Side-chain changes in an antibody fragment modelled against DasR

The binder covered a surface of strands and loops, edged by a short helix, on the HTH-type transcriptional repressor DasR from Lactobacillus helveticus. This surface mixed basic side chains with acidic residues and exposed hydrophobic ones. All structures and changes in binding described here came from computation, and none was measured.

Target sequence: MEGEGKEISTKNISLKLCKPEKEIALQLNLTPNDQAYELIRLRLADGKPLVYNRTYLPEKIFSNLILEDLNQGTLYGILKKKYHQISVLAFEDVQAVNLTKEEANLLHVKENTASLKINRKAINDKNIPIEFTQALARGDKFVYRSKQYNE

Starting antibody Fv: VH: QVQLQQSGPGLVKPSQTLSLTCGISGDSVSDEEKVWNWLRQSPSRGLEWLGRTYLDNRWQNDYAVSMKSRITINPDTSRNQFSLQLNSVTPEDTAVYYCARSYIDPELWRFSGLSVWGRGTLVTVSS VL: QSVLTQPPSASGTPGQRVTISCSGSSSKFAGLNINWYQQVPGKPPKLLIYYDDIRRSGVSDRFSGSKSGTSASLAISGLQSEDEADYYCEAEDYSLNSLVFGGGTKLTVL

This is the structural model for those sequences.
């Protein structure tokens, strides 16, 4: 019964409203006048960084999102509970990359550490993109797994 | 302050079904980041993983290859517990049985180590 | 199909540094993350190290893990009498969706 602190945790680093770059705006079906929240998160194992996430959430869907909301639950839990948005489909691109110096500093590893770059777009039950995440995951700690069922 | 408390009979006759239950306090069996495992330990085979259950959109089960013809692990969300059933036992199934919790990161698809353990239950298979 | 191999025993005197090895096949082992457990007699195993080298909160910094090529190691510095225990390595075999344990190493503190 020696329960210690959580071995896996998420740190919400920042939440900012911005006009996203054109590529991101296209992923989320946003016009040049539309804004999105940029959410930076870090996944940690006993304080050691494993994954750096940059997430974009359309402001027109998720108005008045604040960092305090995200500290009270999971991202998708808050999107469902406060905004009634449920992801039913996601598209993922996975690439092997070598980390730049800046990216390596964020993950506390050496420059050129092998890593996975994962871009995920979540789609709600009305076929609207509601979330786009760019993740960097340490390749020495991360295994991508997929199960597929054929019909 | 997560605690795992095991219950079940300590004596089972050959050819019958071994049944154990692991109660969970301070946590929820349906937490999508948690993985609920059964293991056993004997002097002859050492520490042996039997299987796990976890919620990843749907309830998932992974069983050790050597066990999968005889084993079932089920969650019980209403009682906040999970069970082990092992069919057709022989004296070689005599062991201390443990339940344990690990994590799965749903974005990383990655299992962590077994960080919380029950105290263990000796189960003897004999006439 | 991974088999994790550990020496059956190890020993040291108080204050020494000892290492316990864990090895497997070279092609598969490099992709595994190795976890380490301590088991004091009569108690369940306790997680010390996971993801090769990440120390669990509350575990003394005298314990460390490393992995290189076909081998992983648990190191214990400043050996103490209470370190006398069995030590197990473990890994996820992703091809079988299974956990595999090494045979364990009994550490004796002389």
């Amino acid at each position: 019964m020696e329960g210690e602190g959580k071995e896996i945790s998420t740190k919400n680093i920042s939440l900012k409203l911005c006009k996203p770059e054109k590529e991101i705006a296209l992923q989320l079906n946003l016009t040049p006048n539309d804004q999105a929240y940029e959410l930076i998160r870090l996944r940690l194992a006993d304080g050691k960084p494993l994954v750096y996430n940059r997430t974009y959430l359309p402001e027109k869907i998720f108005s008045n999102l604040i960092l305090e909301d995200l500290n009270q639950g999971t991202l998708y839990g808050i999107l469902k509970k406060k905004y009634h948005q449920i992801s039913v489909l996601a598209f993922e691109d996975v690439q092997a990359v070598n980390l730049t110096k800046e990216e390596a500093n964020l993950l506390h590893v050496k420059e050129n550490t092998a890593s996975l770059k994962i871009n995920r777009k979540a789609i709600n039950d009305k076929n609207i993109p509601i979330e786009f995440t760019q993740a960097l995951a340490r390749g020495d700690k991360f295994v991508y797994r997929s199960k597929q069922y054929n019909e | 302050q997560v605690q795992l408390q095991q219950s079940g009979p300590g004596l089972v006759k050959p050819s019958q079904t071994l049944s154990l239950t692991c109660g969970i306090s301070g946590d929820s069996v349906s937490d999508e980041e948690k993985v609920w495992n059964w293991l056993r330990q004997s002097p002859s085979r050492g520490l042996e993983w039997l299987g796990r259950t976890y919620l990843d959109n749907r309830w998932q089960n992974d069983y050790a290859v050597s066990m999968k013809s005889r084993i079932t692990i089920n969650p019980d969300t209403s009682r906040n517990q999970f069970s082990l059933q092992l069919n057709s036992v022989t004296p070689e199934d005599t062991a201390v049985y443990y339940c344990a919790r690990s994590y799965i990161d749903p974005e990383l698809w990655r299992f962590s180590g077994l960080s919380v353990w029950g105290r263990g239950t000796l189960v003897t298979v004999s006439s | 199909q991974s088999v994790l191999t550990q020496p059956p025993s190890a020993s040291g005197t108080p204050g020494q540094r000892v290492t316990i090895s864990c090895s497997g096949s070279s092609s598969k082992f490099a992709g595994l993350n190795i976890n380490w457990y301590q088991q004091v007699p009569g108690k369940p195993p306790k997680l010390l190290i996971y993801y090769d080298d990440i120390r669990r909160s509350g575990v003394s910094d005298r314990f460390s893990g490393s992995k290189s090529g076909t081998s992983a190691s648990l190191a214990i510095s400043g050996l103490q009498s209470e370190d006398e225990a069995d030590y197990y390595c473990e890994a996820e075999d992703y091809s079988l969706n299974s956990l595999v344990f090494g045979g364990g190493t009994k550490l004796t503190v002389l």

Residues were numbered sequentially along each chain, without an antibody numbering scheme. Binder residues are marked heavy-chain or light-chain, and all others belong to the target. Each variant was compared with its parent, the best design up to that point.

(1) The first variant combined heavy-chain L108S+F111L with light-chain Y51S+S57G. Heavy-chain Leu108 had rested on Val51 and Phe142, and Phe111 had grazed Arg145. Light-chain Tyr51 had lain against Ala45, Leu50 and Lys141, and the backbones of light-chain Tyr51 and Ser57 had hydrogen-bonded to Lys141 and Asp46, respectively. Predicted affinity was essentially unchanged, and the parent was kept. Light-chain Ser51 lost the packing and heavy-chain Ser108 retained only Phe142, but both backbone bonds survived, which may explain why smaller side chains were tolerated.

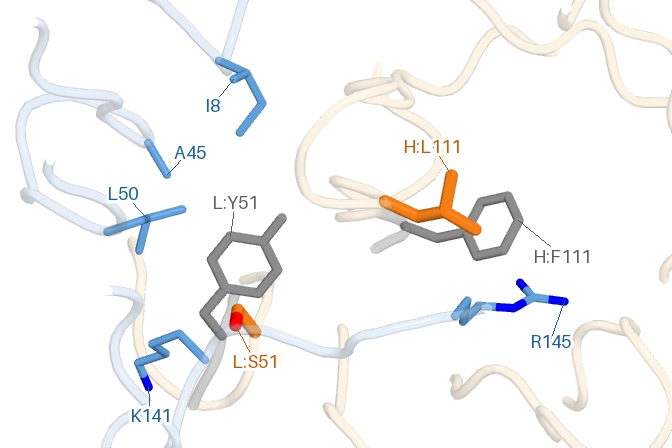
Light-chain Y51S and heavy-chain F111L near Ala45, Leu50, Lys141 and Arg145, with old side chains in gray, new ones in orange and target residues in blue. Dashes in these pictures mark polar contacts in a single prediction; the text counts only contacts that most of the models share.

(2) Heavy-chain R58V+Y103R+S112R was paired with light-chain Y94W. In the heavy chain, Arg58 had brushed Tyr149, Tyr103 had packed against Glu7 and Ile8, and Ser112 had hydrogen-bonded to Glu7; light-chain Tyr94 had covered Val143 and Arg145. Computed binding went down, so the parent remained. The tryptophan kept the tyrosine's contacts, but neither arginine formed a salt bridge, and heavy-chain Glu33 lost its bridge to Arg43. The long cations probably fitted poorly around Glu7 despite their complementary charge.

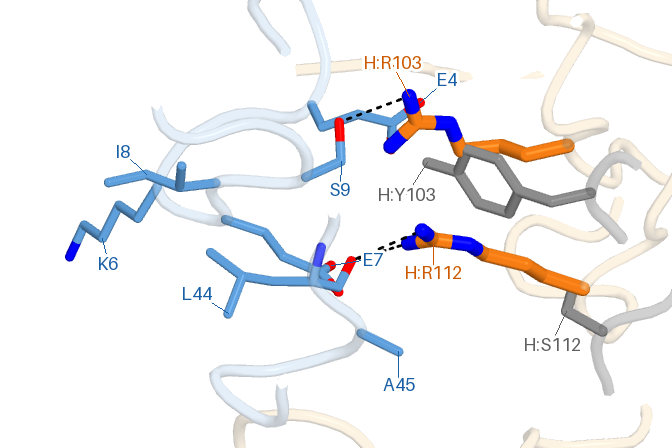
Heavy-chain Y103R+S112R near Glu4, Glu7, Ile8 and Ala45.

(3) Heavy-chain Q60H+R110Q replaced a glutamine hydrogen-bonded to Lys147 and an arginine that lay on Lys141 and Phe142 and bonded to the Lys141 backbone. The variant was predicted to bind more tightly and became the parent. Heavy-chain His60 had no lasting contact, while Gln110 stayed on Phe142 and bonded to the Val143 backbone. Removing a positive charge beside Lys141 may have helped, although the two changes were not separated.

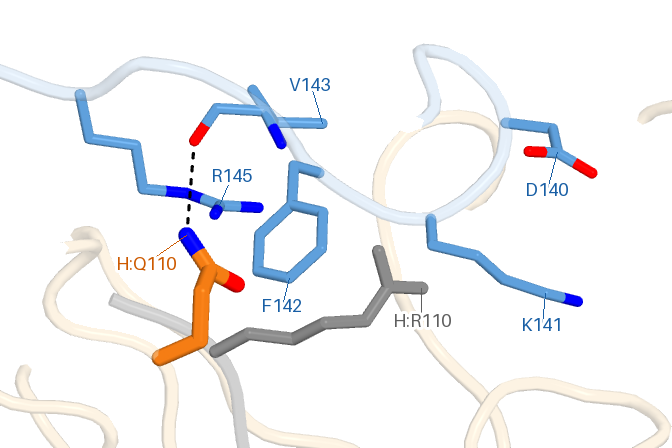
Heavy-chain R110Q beside Lys141, Phe142 and Val143.

(4) Heavy-chain Q110S was joined by light-chain Y50F+Y94W+S95T. Heavy-chain Gln110 had engaged Phe142 and Val143. Light-chain Tyr50 had packed on Glu7, Ala45 and Asp46, hydrogen-bonding to the Asp46 side chain and the backbones of Glu7 and Asp46; light-chain Tyr94 had touched Arg145, and Ser95 had been free. The result was a large predicted loss, and the variant was dropped. Light-chain Phe50 preserved the packing without the hydrogen bonds, while heavy-chain Ser110 made no stable contact. Either deficit could have contributed.

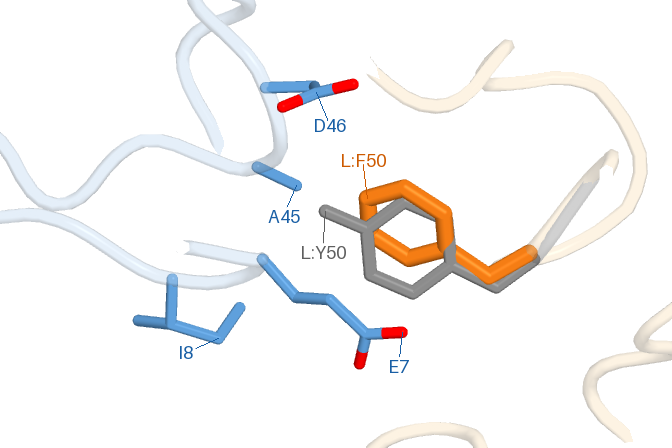
Light-chain Y50F with Glu7, Ile8, Ala45 and Asp46.

(5) The next variant carried heavy-chain S115I and light-chain G31S+R55S+R56M. Heavy-chain Ser115 had hydrogen-bonded to Glu7. Light-chain Arg56 had formed salt bridges with Glu7 and Asp46 and bonded to the Gly5 backbone, whereas light-chain Gly31 and Arg55 had only skimmed Val143 and Asp46. Predicted affinity decreased sharply, and the parent stood. The isoleucine and methionine merely leaned on Gly5, and the binder shifted on the target, plausibly because the acidic patch had lost polar partners.

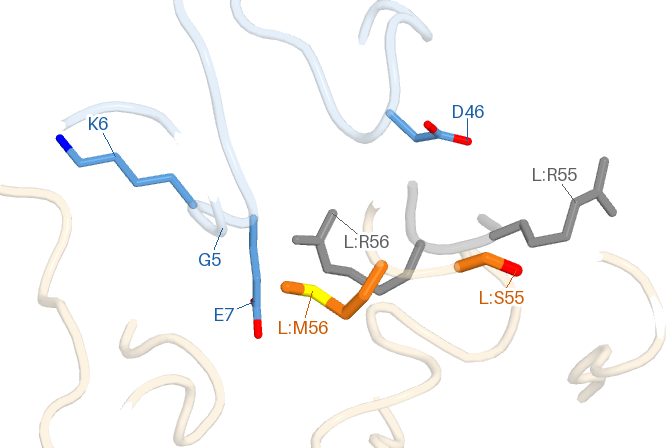
Light-chain R55S+R56M near Gly5, Glu7 and Asp46.

(6) In heavy-chain H60Q+W109Y+Q110E+G113A, Gln110 had contacted Phe142 and Val143, Gly113 had grazed Glu7, and the other residues had no steady partner. Computed binding stayed about level, and nothing was carried forward. Heavy-chain Glu110 remained on Phe142 without the Val143 bond, suggesting that this bond was dispensable.

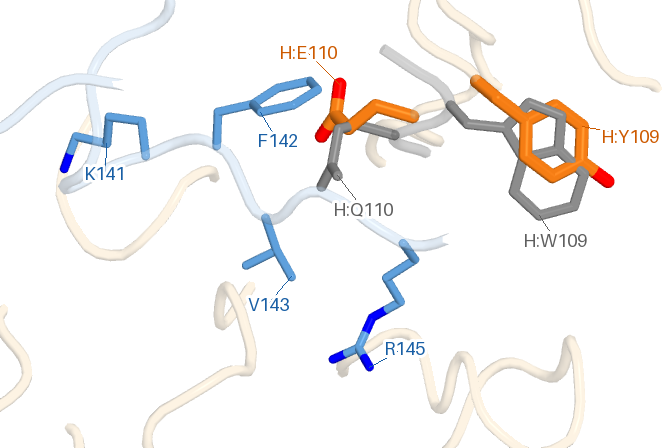
Heavy-chain W109Y+Q110E near Lys141, Phe142, Val143 and Arg145.

(7) Heavy-chain Y103F+D105E+P106G accompanied light-chain Y50F. Heavy-chain Tyr103 had lain on Glu7 and Ile8, Asp105 had paired with Arg43, and Pro106 had brushed that arginine; light-chain Tyr50 had bonded to Glu7 and Asp46. The combination was expected to hurt binding and was set aside. Both rings still packed and the salt bridge persisted, but the light-chain Tyr50 hydrogen bonds disappeared and heavy-chain Leu108 left Val51. The missing hydroxyl was again a likely cause, though glycine may also have loosened the loop.

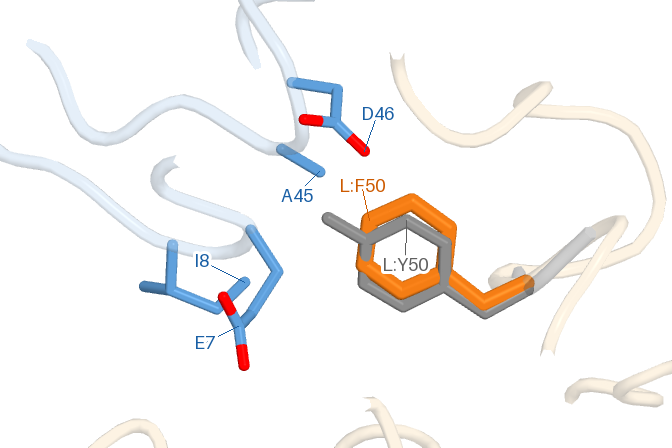
Light-chain Y50F beside Glu7, Ala45 and Asp46.

(8) Of the residues altered by heavy-chain E32D+D56L+Y103H+W109F, only Tyr103 had held a steady contact, against Glu7 and Ile8. Predicted affinity increased, and this variant took over as parent. Heavy-chain His103 kept that packing and added a hydrogen bond to Glu7, while Asp32 bonded to Thr74. These polar contacts offered the simplest explanation, since heavy-chain Leu56 and Phe109 remained unengaged.

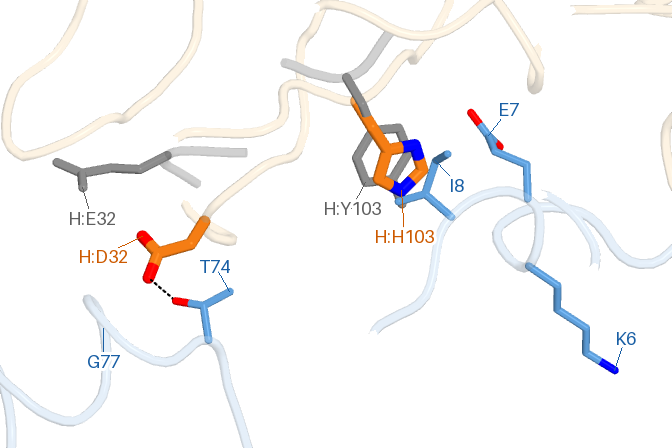
Heavy-chain E32D+Y103H with Glu7, Ile8, Thr74 and Gly77.

(9) Heavy-chain Q110M was combined with light-chain Y50W. The glutamine had rested on Phe142, and the tyrosine had packed and bonded around Glu7, Ala45 and Asp46. No clear change in binding was predicted, so the parent was retained. Methionine also reached Phe142. Tryptophan gave up the backbone bonds but still bonded to Asp46 and extended onto Ile8, suggesting that another ring with a hydrogen-bond donor could serve here.

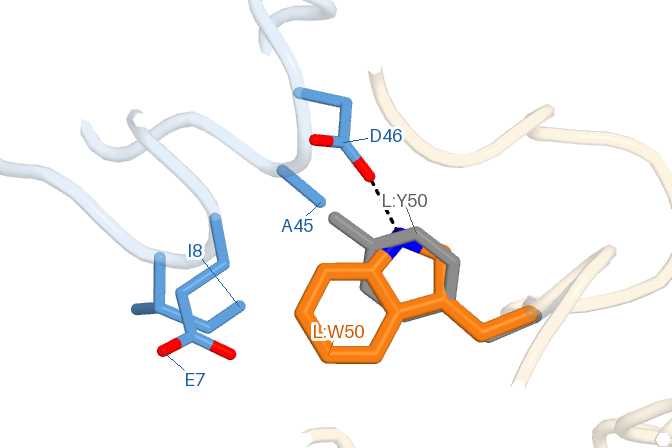
Light-chain Y50W against Glu7, Ile8, Ala45 and Asp46.

(10) Heavy-chain H103L+D105Q+E107Y came with light-chain R56A. Heavy-chain His103 had bonded to Glu7, while Asp105 and Glu107 had formed salt bridges with Arg43 and Arg41; light-chain Arg56 had paired with Asp46. Computed binding fell steeply, and the changes were discarded. Heavy-chain Gln105 hydrogen-bonded to Arg43 and Tyr107 to Glu131, but the salt bridges and the histidine's bond were gone. Neutral contacts apparently could not replace the charge pairs.

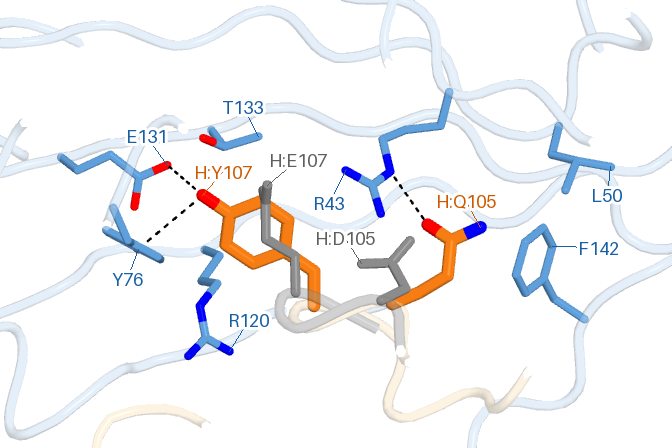
Heavy-chain D105Q+E107Y among Arg43, Tyr76, Arg120, Glu131 and Phe142.

(11) This variant joined heavy-chain I104L to light-chain Y51W+D52Q+S95N. Light-chain Tyr51 had packed on Ala45, Leu50 and Lys141, with a backbone bond to the lysine. Heavy-chain Ile104 had grazed Arg43, light-chain Asp52 had skimmed Asp140 and Lys141, and light-chain Ser95 had been free. It was predicted to bind more weakly and was not kept. Light-chain Trp51 lay on Ile8 and Leu50 and lost Lys141. Because serine had preserved that backbone bond, excess bulk seemed a plausible cause.

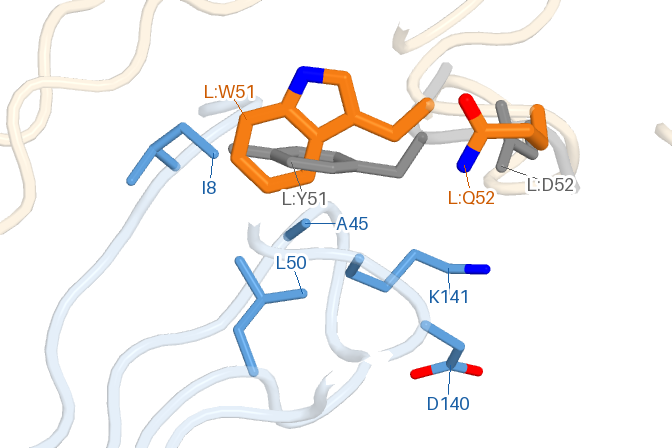
Light-chain Y51W+D52Q near Ile8, Leu50, Asp140 and Lys141.

(12) Light-chain L32A+Y50G+D53E+S95N altered the tyrosine at Glu7, Ala45 and Asp46, an aspartate paired with Lys141, and two residues without stable contacts. A large predicted loss left the parent in place. Light-chain Gly50 had no steady partner, and Glu53 kept its salt bridge but approached the like-charged Asp140. Losing the ring probably mattered most, with repulsion a possible addition.

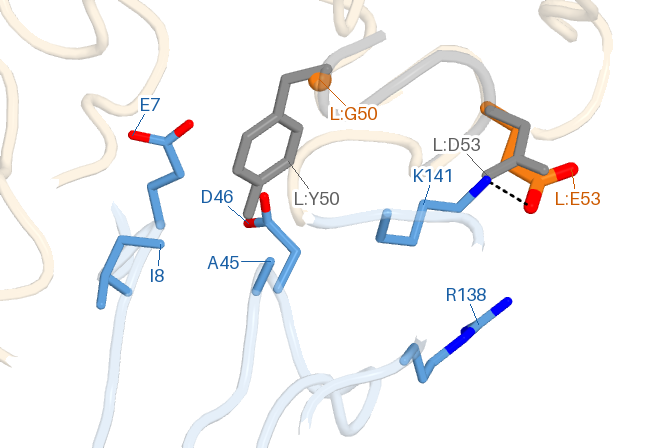
Light-chain Y50G+D53E with Glu7, Ala45, Asp46 and Lys141.

(13) Heavy-chain D31N+K34L+N57F+G113A involved residues with little prior contact: only Asn57 had brushed the target, at Lys80 and Ser87. Computed binding went up, making this the new parent. Heavy-chain Phe57 packed against Tyr76, Ile86 and Ser87, while Glu107 gained a salt bridge to Arg43 and Leu108 reached Ile118. The other replacements made at most glancing contact, so covering a hydrophobic patch with the ring was the likeliest benefit.

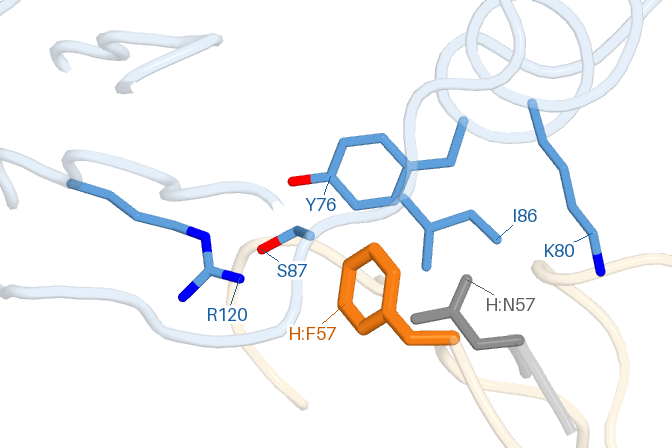
Heavy-chain N57F near Tyr76, Lys80, Ile86 and Ser87.

(14) Heavy-chain F57G+H103Y+P106D+Q110L followed. Heavy-chain Phe57 and Pro106 had both rested on Tyr76, His103 had engaged Glu7 and Ile8, and Gln110 had lain on Phe142 and bonded to the Lys141 and Val143 backbones. The variant was predicted to bind far more weakly and was dropped. Packing on Tyr76 was lost at both positions, the tyrosine lay on Lys6 instead, and the leucine kept only Phe142. Heavy-chain Glu33 also traded Arg43 for Lys6, so the damage was probably shared among several sites.

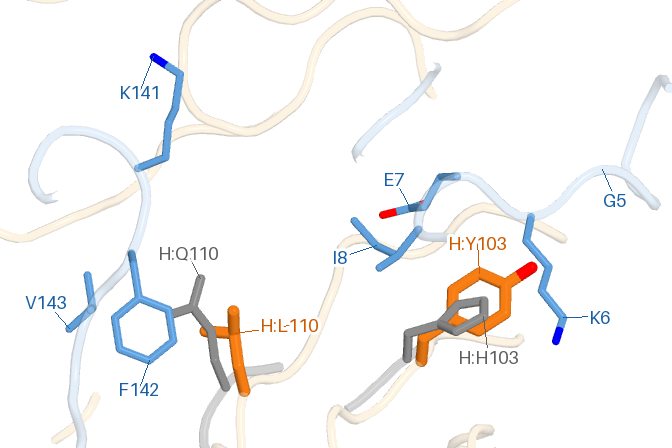
Heavy-chain H103Y+Q110L near Lys6, Glu7, Ile8, Phe142 and Val143.

(15) Light-chain K28N+G31K replaced a lysine with no steady partner and a glycine that skimmed Val143. Predicted affinity hardly moved, and the parent was kept. The asparagine stayed free and the new lysine only grazed Val143 and Arg145, consistent with peripheral positions.

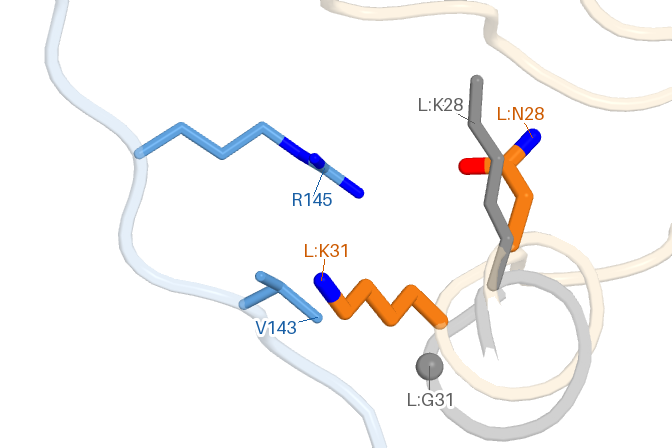
Light-chain K28N+G31K near Val143 and Arg145.

The best design was variant 13, which also inherited the changes of variants 3 and 8, all in the heavy chain. It was predicted to bind far more tightly than the starting antibody, with a confidently modelled interface.

Final antibody Fv: VH: QVQLQQSGPGLVKPSQTLSLTCGISGDSVSNDELVWNWLRQSPSRGLEWLGRTYLLFRWHNDYAVSMKSRITINPDTSRNQFSLQLNSVTPEDTAVYYCARSHIDPELFQFSALSVWGRGTLVTVSS VL: QSVLTQPPSASGTPGQRVTISCSGSSSKFAGLNINWYQQVPGKPPKLLIYYDDIRRSGVSDRFSGSKSGTSASLAISGLQSEDEADYYCEAEDYSLNSLVFGGGTKLTVL

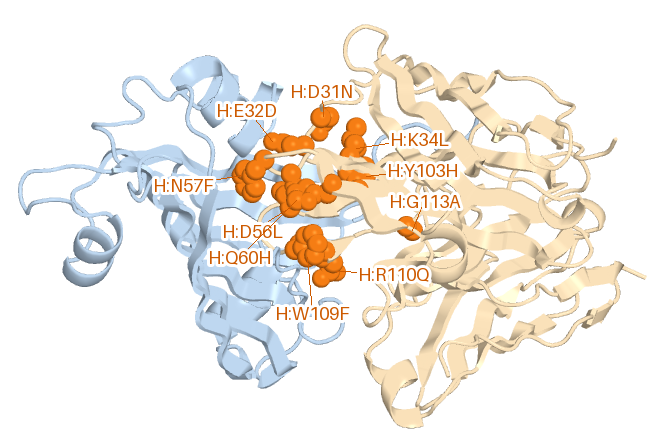
The final complex, with the target in pale blue, the binder in pale orange and side chains differing from the start as orange spheres.

Although changes were always made in groups, the predictions favored a consistent pattern. The acidic patch at Glu7 and Asp46 suited a hydrogen-bonding ring at light-chain 50, arginine at light-chain 56, and histidine and serine at heavy-chain 103 and 115. Arg41 and Arg43 suited carboxylates at heavy-chain 33, 105 and 107, and Thr74 an aspartate at heavy-chain 32. The Tyr76 and Ile86 patch favored a ring at heavy-chain 57, while Phe142 accepted glutamine, glutamate or methionine at heavy-chain 110. The modelled results argued against stripping the ring or its donor from light-chain 50, neutralizing the salt bridges, placing arginines at heavy-chain 103 and 112, or crowding Lys141 with a larger ring at light-chain 51.